A binder for this transcriptional repressor from Acidaminococcaceae faced a mixed chemical problem. The site presented aromatic rings, which favor burial against nonpolar groups, alongside charged side chains and exposed backbone, which need polar partners if they give up their water. All structures and outcomes here were computational predictions, and none was measured in an experiment.

Target sequence: MLTKEQLADFLHKNGYKATPQRLAVYECLAQTQEHPTAEMLYERLLPSYPSMSFSTVYKTMDMLHRLNLVKRINAGEESFRYDADTGAHEHICCTKCGRVEDLRLDLALVRKEAGSKSQYDVQSQELYLYGVCPACKMKK

Starting binder sequence: SPNNIGDMNPEQLRRLERSFYRVILKELIRRFEARQGRAPSPEEFQRLVREARRRARQLLRDLLAAAQ

Folding the sequences together gives this model.
Amino acid sequence: MLTKEQLADFLHKNGYKATPQRLAVYECLAQTQEHPTAEMLYERLLPSYPSMSFSTVYKTMDMLHRLNLVKRINAGEESFRYDADTGAHEHICCTKCGRVEDLRLDLALVRKEAGSKSQYDVQSQELYLYGVCPACKMKK
Amino acid sequence: SPNNIGDMNPEQLRRLERSFYRVILKELIRRFEARQGRAPSPEEFQRLVREARRRARQLLRDLLAAAQ
Repeated sequence: MLTKEQLADFLHKNGYKATPQRLAVYECLAQTQEHPTAEMLYERLLPSYPSMSFSTVYKTMDMLHRLNLVKRINAGEESFRYDADTGAHEHICCTKCGRVEDLRLDLALVRKEAGSKSQYDVQSQELYLYGVCPACKMKK
Repeated sequence: SPNNIGDMNPEQLRRLERSFYRVILKELIRRFEARQGRAPSPEEFQRLVREARRRARQLLRDLLAAAQ
């Protein structure tokens, strides 16, 4: 996920204005692990941004999706849900400094083998990896 | 169902527009009540309905244009 400054820089480099409302929409999404709809984001923003329109929220989410900054999830017939975590759900943690980073791994074979061995319809997985980050390796 | 608005068939687009309409109408009613301190009259409500439909259609058009 991006910081406010990183998002503003990314938008500028891609020909978009980094308006306070656009930044607020992204920050609102990034603060939750719930996969909200645009309506849910709109309702959450109203106390702090009473002039925010639903159209602004929806257009911002569509723009962020087109820029690959958010995932758009079709969880039903009526509304998209959104996730600011565009990477895989895999994590790697540095055992020296405690840094946690997201990874993108192809786990298709792992899921297939798990389904074969368990006879379950495997619906999800989480993977946590532990090692030494590049910065900590360089200190030796 | 497609994740890209530009790939939606007409029925999917109508459902999306209706969802926009519902949220926008709720928004317009809230703003009316904040400004006027009362609920809209039947005539005022019908004006808000027409405006919500107009804005829902425009939002859909803007999104389709952006998808090209």

The 68-residue minibinder met the target with an N-terminal loop and two helices. The loop hydrogen-bonded to target Arg72 and Asn74, while the helices gathered around target Phe54 and Tyr58. Each trial made replacements in the parent, meaning the best design up to that point, and was judged against it.

## Trial 1: R15K and A66V

Together, R15K and A66V were expected to reduce affinity, and the parent was kept. In binder helix 1, Arg15 had no persistent partner, and lysine only grazed target Glu78. In helix 2, Ala66 had brushed target Asp62 and Arg66, whereas valine packed against Arg66. These modest gains in contact did not explain the setback.

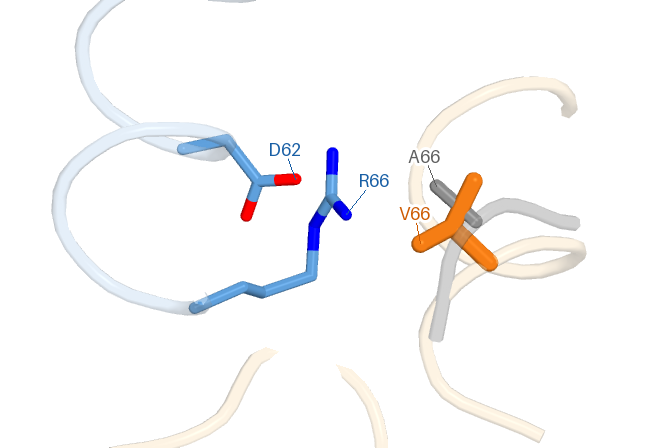
Binder replacement A66V, with the old side chain in gray, the new one in orange, and target Asp62 and Arg66 in blue. Dashes in these pictures mark polar contacts in a single prediction; the description keeps to bonds found in a majority of the models.

## Trial 2: N4Q and R31H

The pair N4Q and R31H was expected to hurt binding badly and was dropped. In the parent, loop residue Asn4 lightly touched target His65, and Arg31 of helix 1 hydrogen-bonded to the backbone of target Met52. The shorter histidine may have failed to reach that backbone, but the variant could not be placed reliably, and neither replacement was isolated.

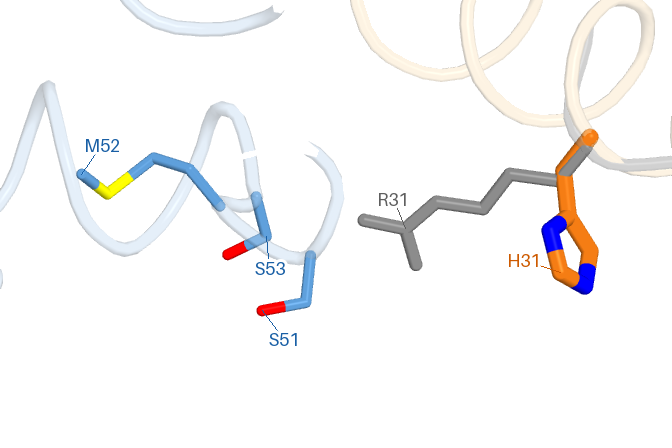
R31H overlaid on the parent's pose, with target Ser51, Met52 and Ser53.

## Trial 3: I5W and V23K

With I5W and V23K, a large loss of affinity was expected, so neither was retained. Binder Ile5, in the loop, had skimmed target Tyr58, Asp62, Arg72 and Phe80, and Val23 of helix 1 had rested against target Glu39 and Phe54. No dependable binding arrangement emerged afterward. Tryptophan's bulk or the cost of burying lysine's charge could have been responsible.

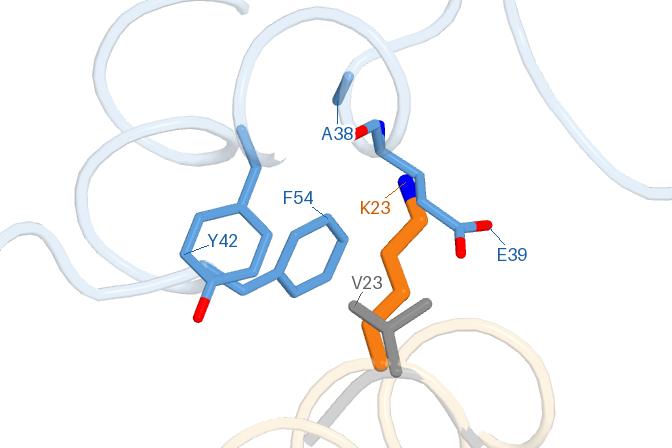
V23K overlaid on the parent's pose, with target Glu39, Tyr42 and Phe54.

## Trial 4: N3K and N9T

Introducing N3K and N9T was expected to reduce affinity sharply, and the parent stood. Binder Asn3 had used its backbone to hydrogen-bond to target Arg72, while lysine made only glancing contact with target His65, Arg72 and Glu126. Binder position 9 had no lasting contact in either form. Hydrogen bonds from binder Pro2 to target Asn74 and from binder Arg30 to target Tyr42 also disappeared, suggesting a disturbance that spread beyond the loop.

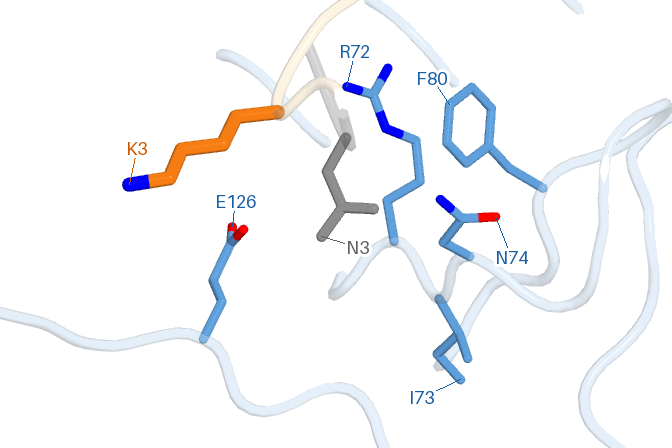
N3K with target Arg72, Asn74 and Glu126.

## Trial 5: R31F

R31F was expected to enhance affinity, and this variant became the parent. Binder Arg31 gave up its hydrogen bond to the backbone of target Met52, and phenylalanine only brushed target Pro50 and Met52. One helical turn away, however, binder Glu27 gained a hydrogen bond to target Tyr42. The benefit may therefore have come indirectly, through the seating of helix 1.

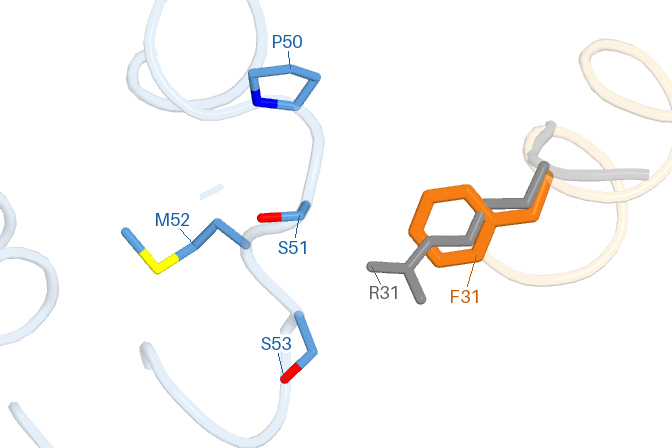
R31F with target Pro50, Ser51, Met52 and Ser53.

## Trial 6: S19R and V23W

Combining S19R with V23W was expected to hurt greatly, and both were discarded. In binder helix 1, Ser19 had no regular partner, but Val23 sat against target Glu39, Tyr42 and Phe54. The variant's placement was too uncertain to read contacts from. A large indole ring plausibly did not fit where valine had.

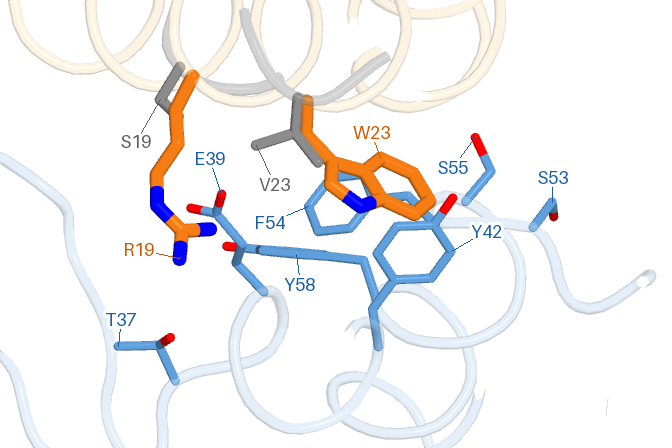
V23W and S19R overlaid on the parent's pose, with target Glu39, Tyr42, Phe54 and Tyr58.

## Trial 7: R14E

R14E was expected to reduce affinity severely and was not kept. Binder Arg14, in helix 1, had made no sustained contact with the target, yet the variant yielded no trustworthy complex. The contacts offered no explanation, although charge reversal might have altered the binder's own structure or its longer-range electrostatics.

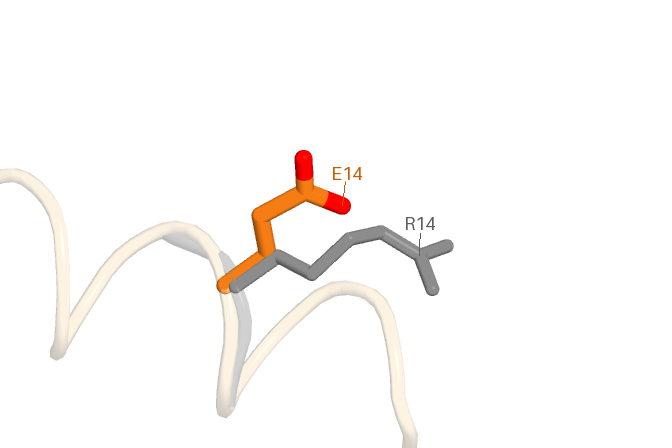
R14E overlaid on the parent's pose, with no target residue near enough to draw.

## Trial 8: V23W

On its own, V23W was expected to hurt binding greatly, leaving the parent in place. Binder Val23 had packed against target Glu39, Tyr42 and Phe54, whereas tryptophan found no stable partner. The binder shifted, and its Asn3 lost a hydrogen bond to the backbone of target Arg72. Tryptophan thus sufficed for a large predicted loss without S19R, probably because it could not be accommodated.

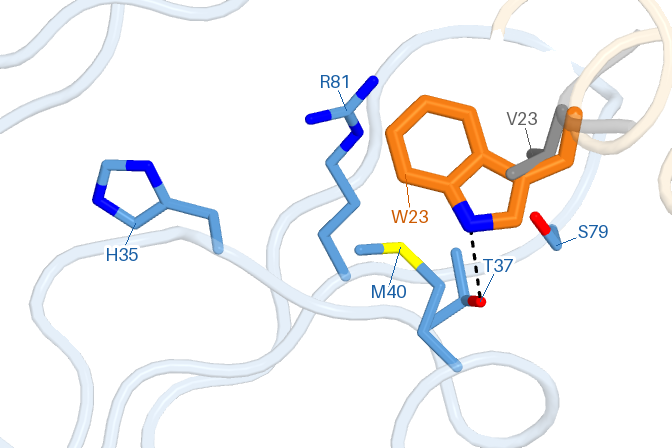
V23W with the parent overlaid on the new pose, showing target His35, Thr37, Met40, Ser79 and Arg81.

## Trial 9: N3Y and L16N

For N3Y with L16N, affinity was expected to fall steeply, and the pair was rejected. Binder Asn3 had hydrogen-bonded to the backbone of target Arg72 and Asn74, while Leu16 of helix 1 grazed target Tyr58 and Glu78. The variant could not be positioned with confidence. Tyrosine may have broken the loop's hydrogen bonds, or asparagine, a poor helix former, may have weakened helix 1.

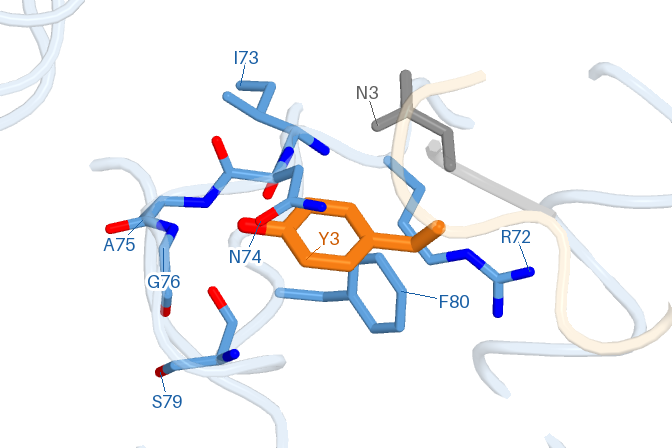
N3Y overlaid on the parent's pose, with target Arg72, Asn74 and Phe80.

## Trial 10: S19K and R55Q

S19K and R55Q together were expected to help, and they joined R31F in the parent. Where binder Ser19 had lacked a partner, the longer lysine hydrogen-bonded to the backbone of target Glu77. Binder Gln12 also gained a hydrogen bond to target Glu78. Position 55, in binder helix 2, had no steady contact before or after. A positive side chain plausibly suited this acidic target loop, although lysine's share of the benefit was not isolated.

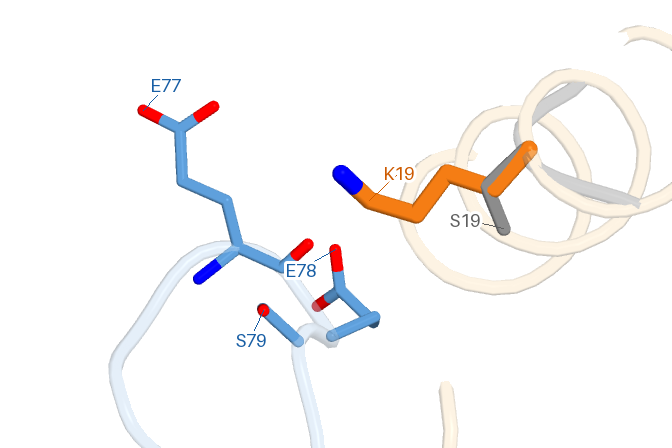
S19K with target Glu77, Glu78 and Ser79.

## Trial 11: F20L and L59F

The replacements F20L and L59F were expected to reduce affinity greatly and were set aside. Binder Phe20, in helix 1, had lain against target Phe54 and Tyr58, and Leu59, in helix 2, against target Phe54, Ser55 and Lys59. No reliable complex was obtained after the exchange. Because the swap preserved overall composition, it suggested that the shape of this nonpolar surface mattered.

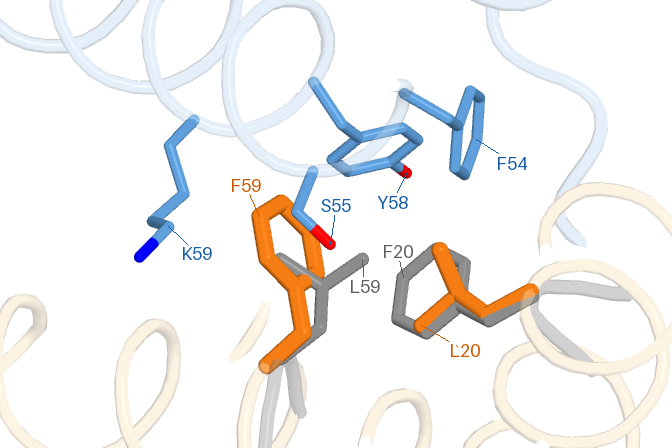
L59F and F20L overlaid on the parent's pose, with target Phe54, Ser55, Tyr58 and Lys59.

## Trial 12: N3T and Q36E

N3T with Q36E was expected to leave affinity about the same, so the parent remained. At binder position 3, threonine lost asparagine's side-chain hydrogen bonds to target Arg72, Asn74 and Tyr128, but kept the main-chain bond to Arg72 and packed against that residue. Binder position 36 stayed out of the interface. A compact residue that preserved the main-chain bond appeared sufficient here.

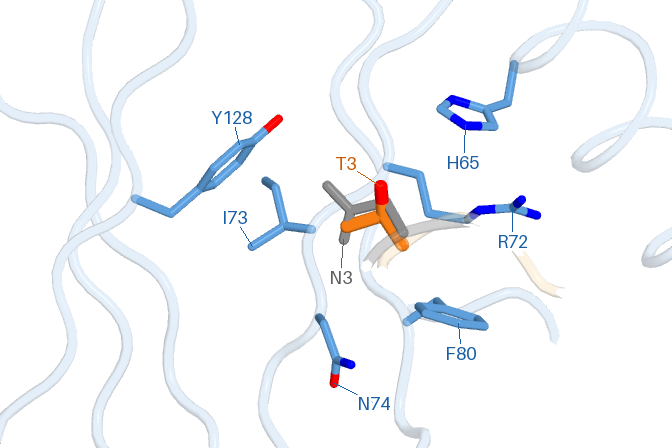
N3T with target Arg72, Asn74 and Tyr128.

## Trial 13: V23F and R30Q

V23F and R30Q were expected to hurt and were not adopted. At binder position 23, phenylalanine kept valine's packing partners and added target Glu43. Further along helix 1, Arg30 had hydrogen-bonded to target Tyr42 and leaned on target Leu46, and glutamine did neither. That loss may have outweighed the added packing, though the larger ring could also have carried a cost.

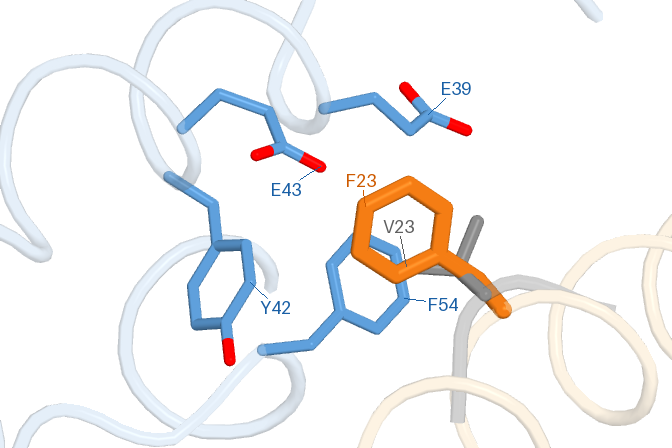
V23F with target Glu39, Tyr42, Glu43 and Phe54.

## Trial 14: F31R and L48A

From F31R and L48A, little change in affinity was expected, and the parent kept Phe31 and Leu48. Phenylalanine had only skimmed target Pro50, whereas the restored arginine hydrogen-bonded to the backbone of target Ser51 and Met52. Binder Arg30 gained a salt bridge to target Glu43, and position 48 of helix 2 remained without a partner. Phenylalanine's earlier advantage may thus have depended on the surrounding sequence.

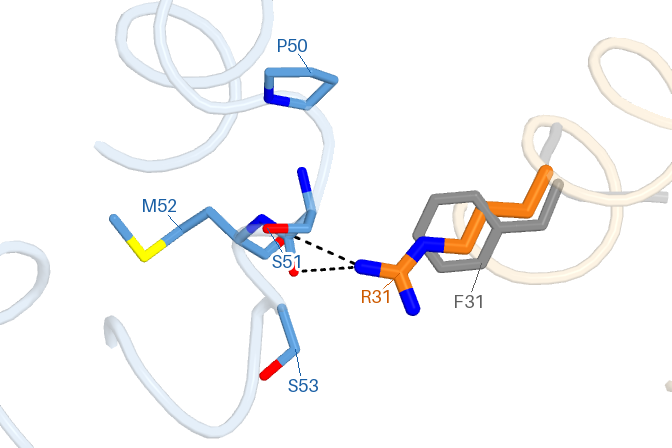
F31R with target Pro50, Ser51 and Met52.

## Trial 15: V23R

V23R was expected to reduce affinity, so valine stayed. Like binder Val23, arginine packed against target Glu39, Tyr42 and Phe54, and it added a salt bridge to target Glu43. Binder Arg15 also came against target Glu78, but binder Gln12 lost its hydrogen bond there, and binder Ile24 lost contact with target Phe54. The new charge pair apparently did not repay the disturbance caused by a longer side chain.

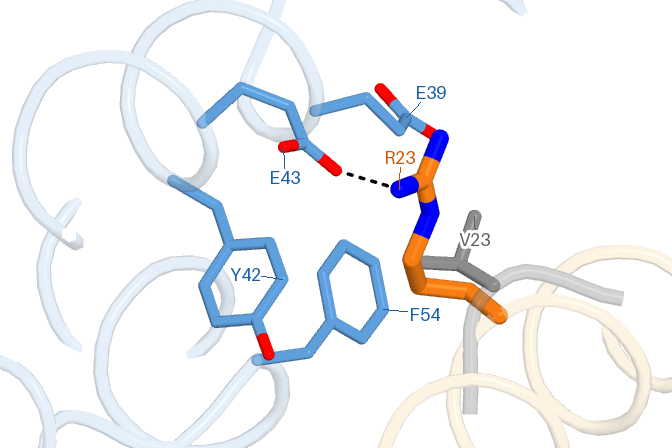
V23R with target Glu39, Tyr42, Glu43 and Phe54.

## Trial 16: E27K and A66M

Making E27K and A66M was expected to hurt binding, and neither went forward. Binder Glu27 had hydrogen-bonded to target Tyr42 and the backbone of target Phe54, while lysine merely packed against target Tyr42 and Leu46. Binder Lys19 and Arg30 lost their hydrogen bonds too. In helix 2, methionine traded alanine's packing against target Arg66 for faint contacts with Lys59, Asp62 and Arg66. Lysine's charged amine cannot accept hydrogen bonds as a carboxylate does, which probably contributed.

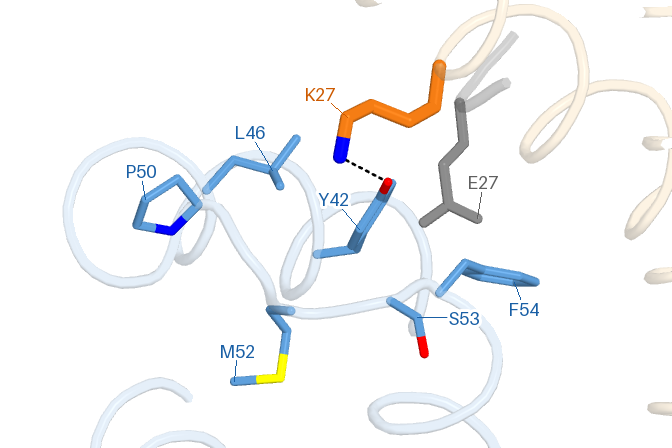
E27K with target Tyr42, Leu46, Ser53 and Phe54.

## Trial 17: N4K and R30Q

With N4K and R30Q, lower affinity was expected, and the parent was unchanged. Binder position 4 grazed target Arg72 as either residue. Glutamine at binder position 30 again lost arginine's hydrogen bond to target Tyr42 and its packing against Leu46. The repeated pattern pointed toward a need for arginine's reach, although R30Q was never tested alone.

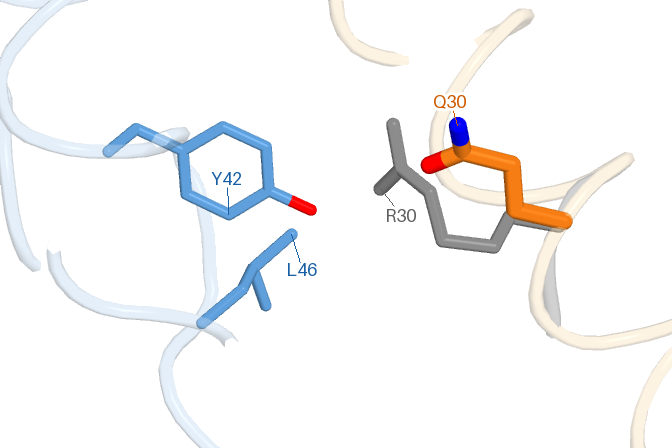
R30Q with target Tyr42 and Leu46.

## Trial 18: Q12D

Q12D was expected neither to help nor to hurt appreciably and was not carried forward. Binder Gln12, in helix 1, had packed against and hydrogen-bonded to target Glu78. Aspartate kept the packing but put a like charge there in place of the bond, and binder Met8 lost its packing against target Phe80. The tolerance suggested that these contacts contributed little.

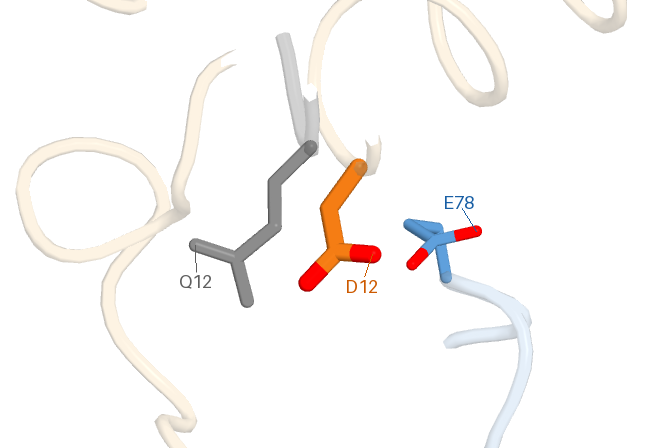
Q12D with target Glu78.

## Trial 19: P2T

P2T was expected to make essentially no difference, so proline was retained. At this binder loop position, both residues hydrogen-bonded to target Asn74 through the main chain, which probably explained why the side chain could change.

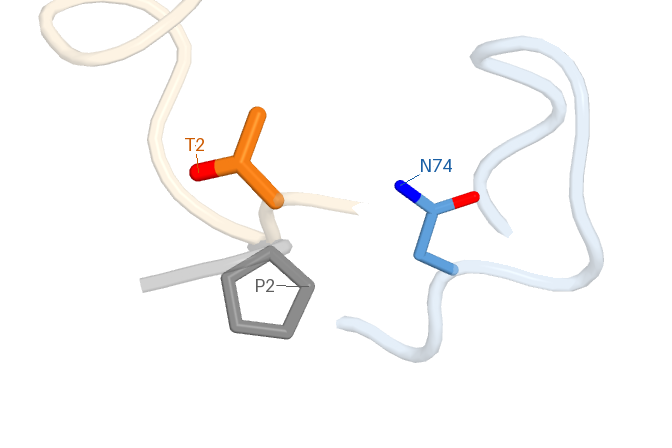
P2T with target Asn74.

## What the predictions favored

The best design came from trial 10 and carried S19K, R31F and R55Q. Together they were expected to enhance affinity greatly over the start, and the interface was modelled with confidence.

Final binder sequence: SPNNIGDMNPEQLRRLERKFYRVILKELIRFFEARQGRAPSPEEFQRLVREARRQARQLLRDLLAAAQ

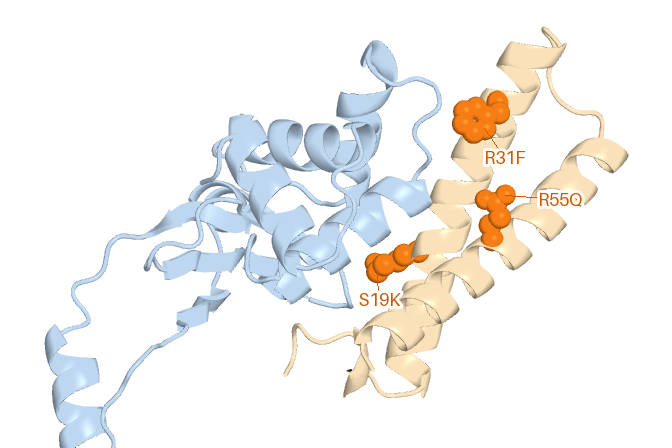
The final complex, with the target in pale blue, the binder in pale orange, and side chains that differ from the start as orange spheres.

The predictions favored a closely fitted nonpolar center, with binder Phe20, Val23, Ile24, Leu59 and Leu63 covering the region around target Phe54 and Tyr58. Position 23 did best as a small valine, since every variant with lysine, arginine, phenylalanine or tryptophan there fared worse.

Around that center, they favored polar groups of suitable length and charge: binder Glu27 as an acceptor for target Tyr42 and the Phe54 backbone, binder Arg30 reaching target Tyr42 and Leu46, and binder Lys19, introduced alongside Gln55, meeting the backbone of target Glu77. The binder loop did best with a compact asparagine or threonine at position 3 and its main-chain bonds to target Arg72 and Asn74 intact. Binder positions 2 and 12 tolerated change, and phenylalanine at 31 helped in the setting where it was introduced.

The changes to avoid, by these predictions, were added bulk at binder position 23 and charge reversal at 14. On the weaker evidence of paired replacements, the same held for large residues at 3, lysine at 27, glutamine at 30 and an exchange of the side chains at 20 and 59.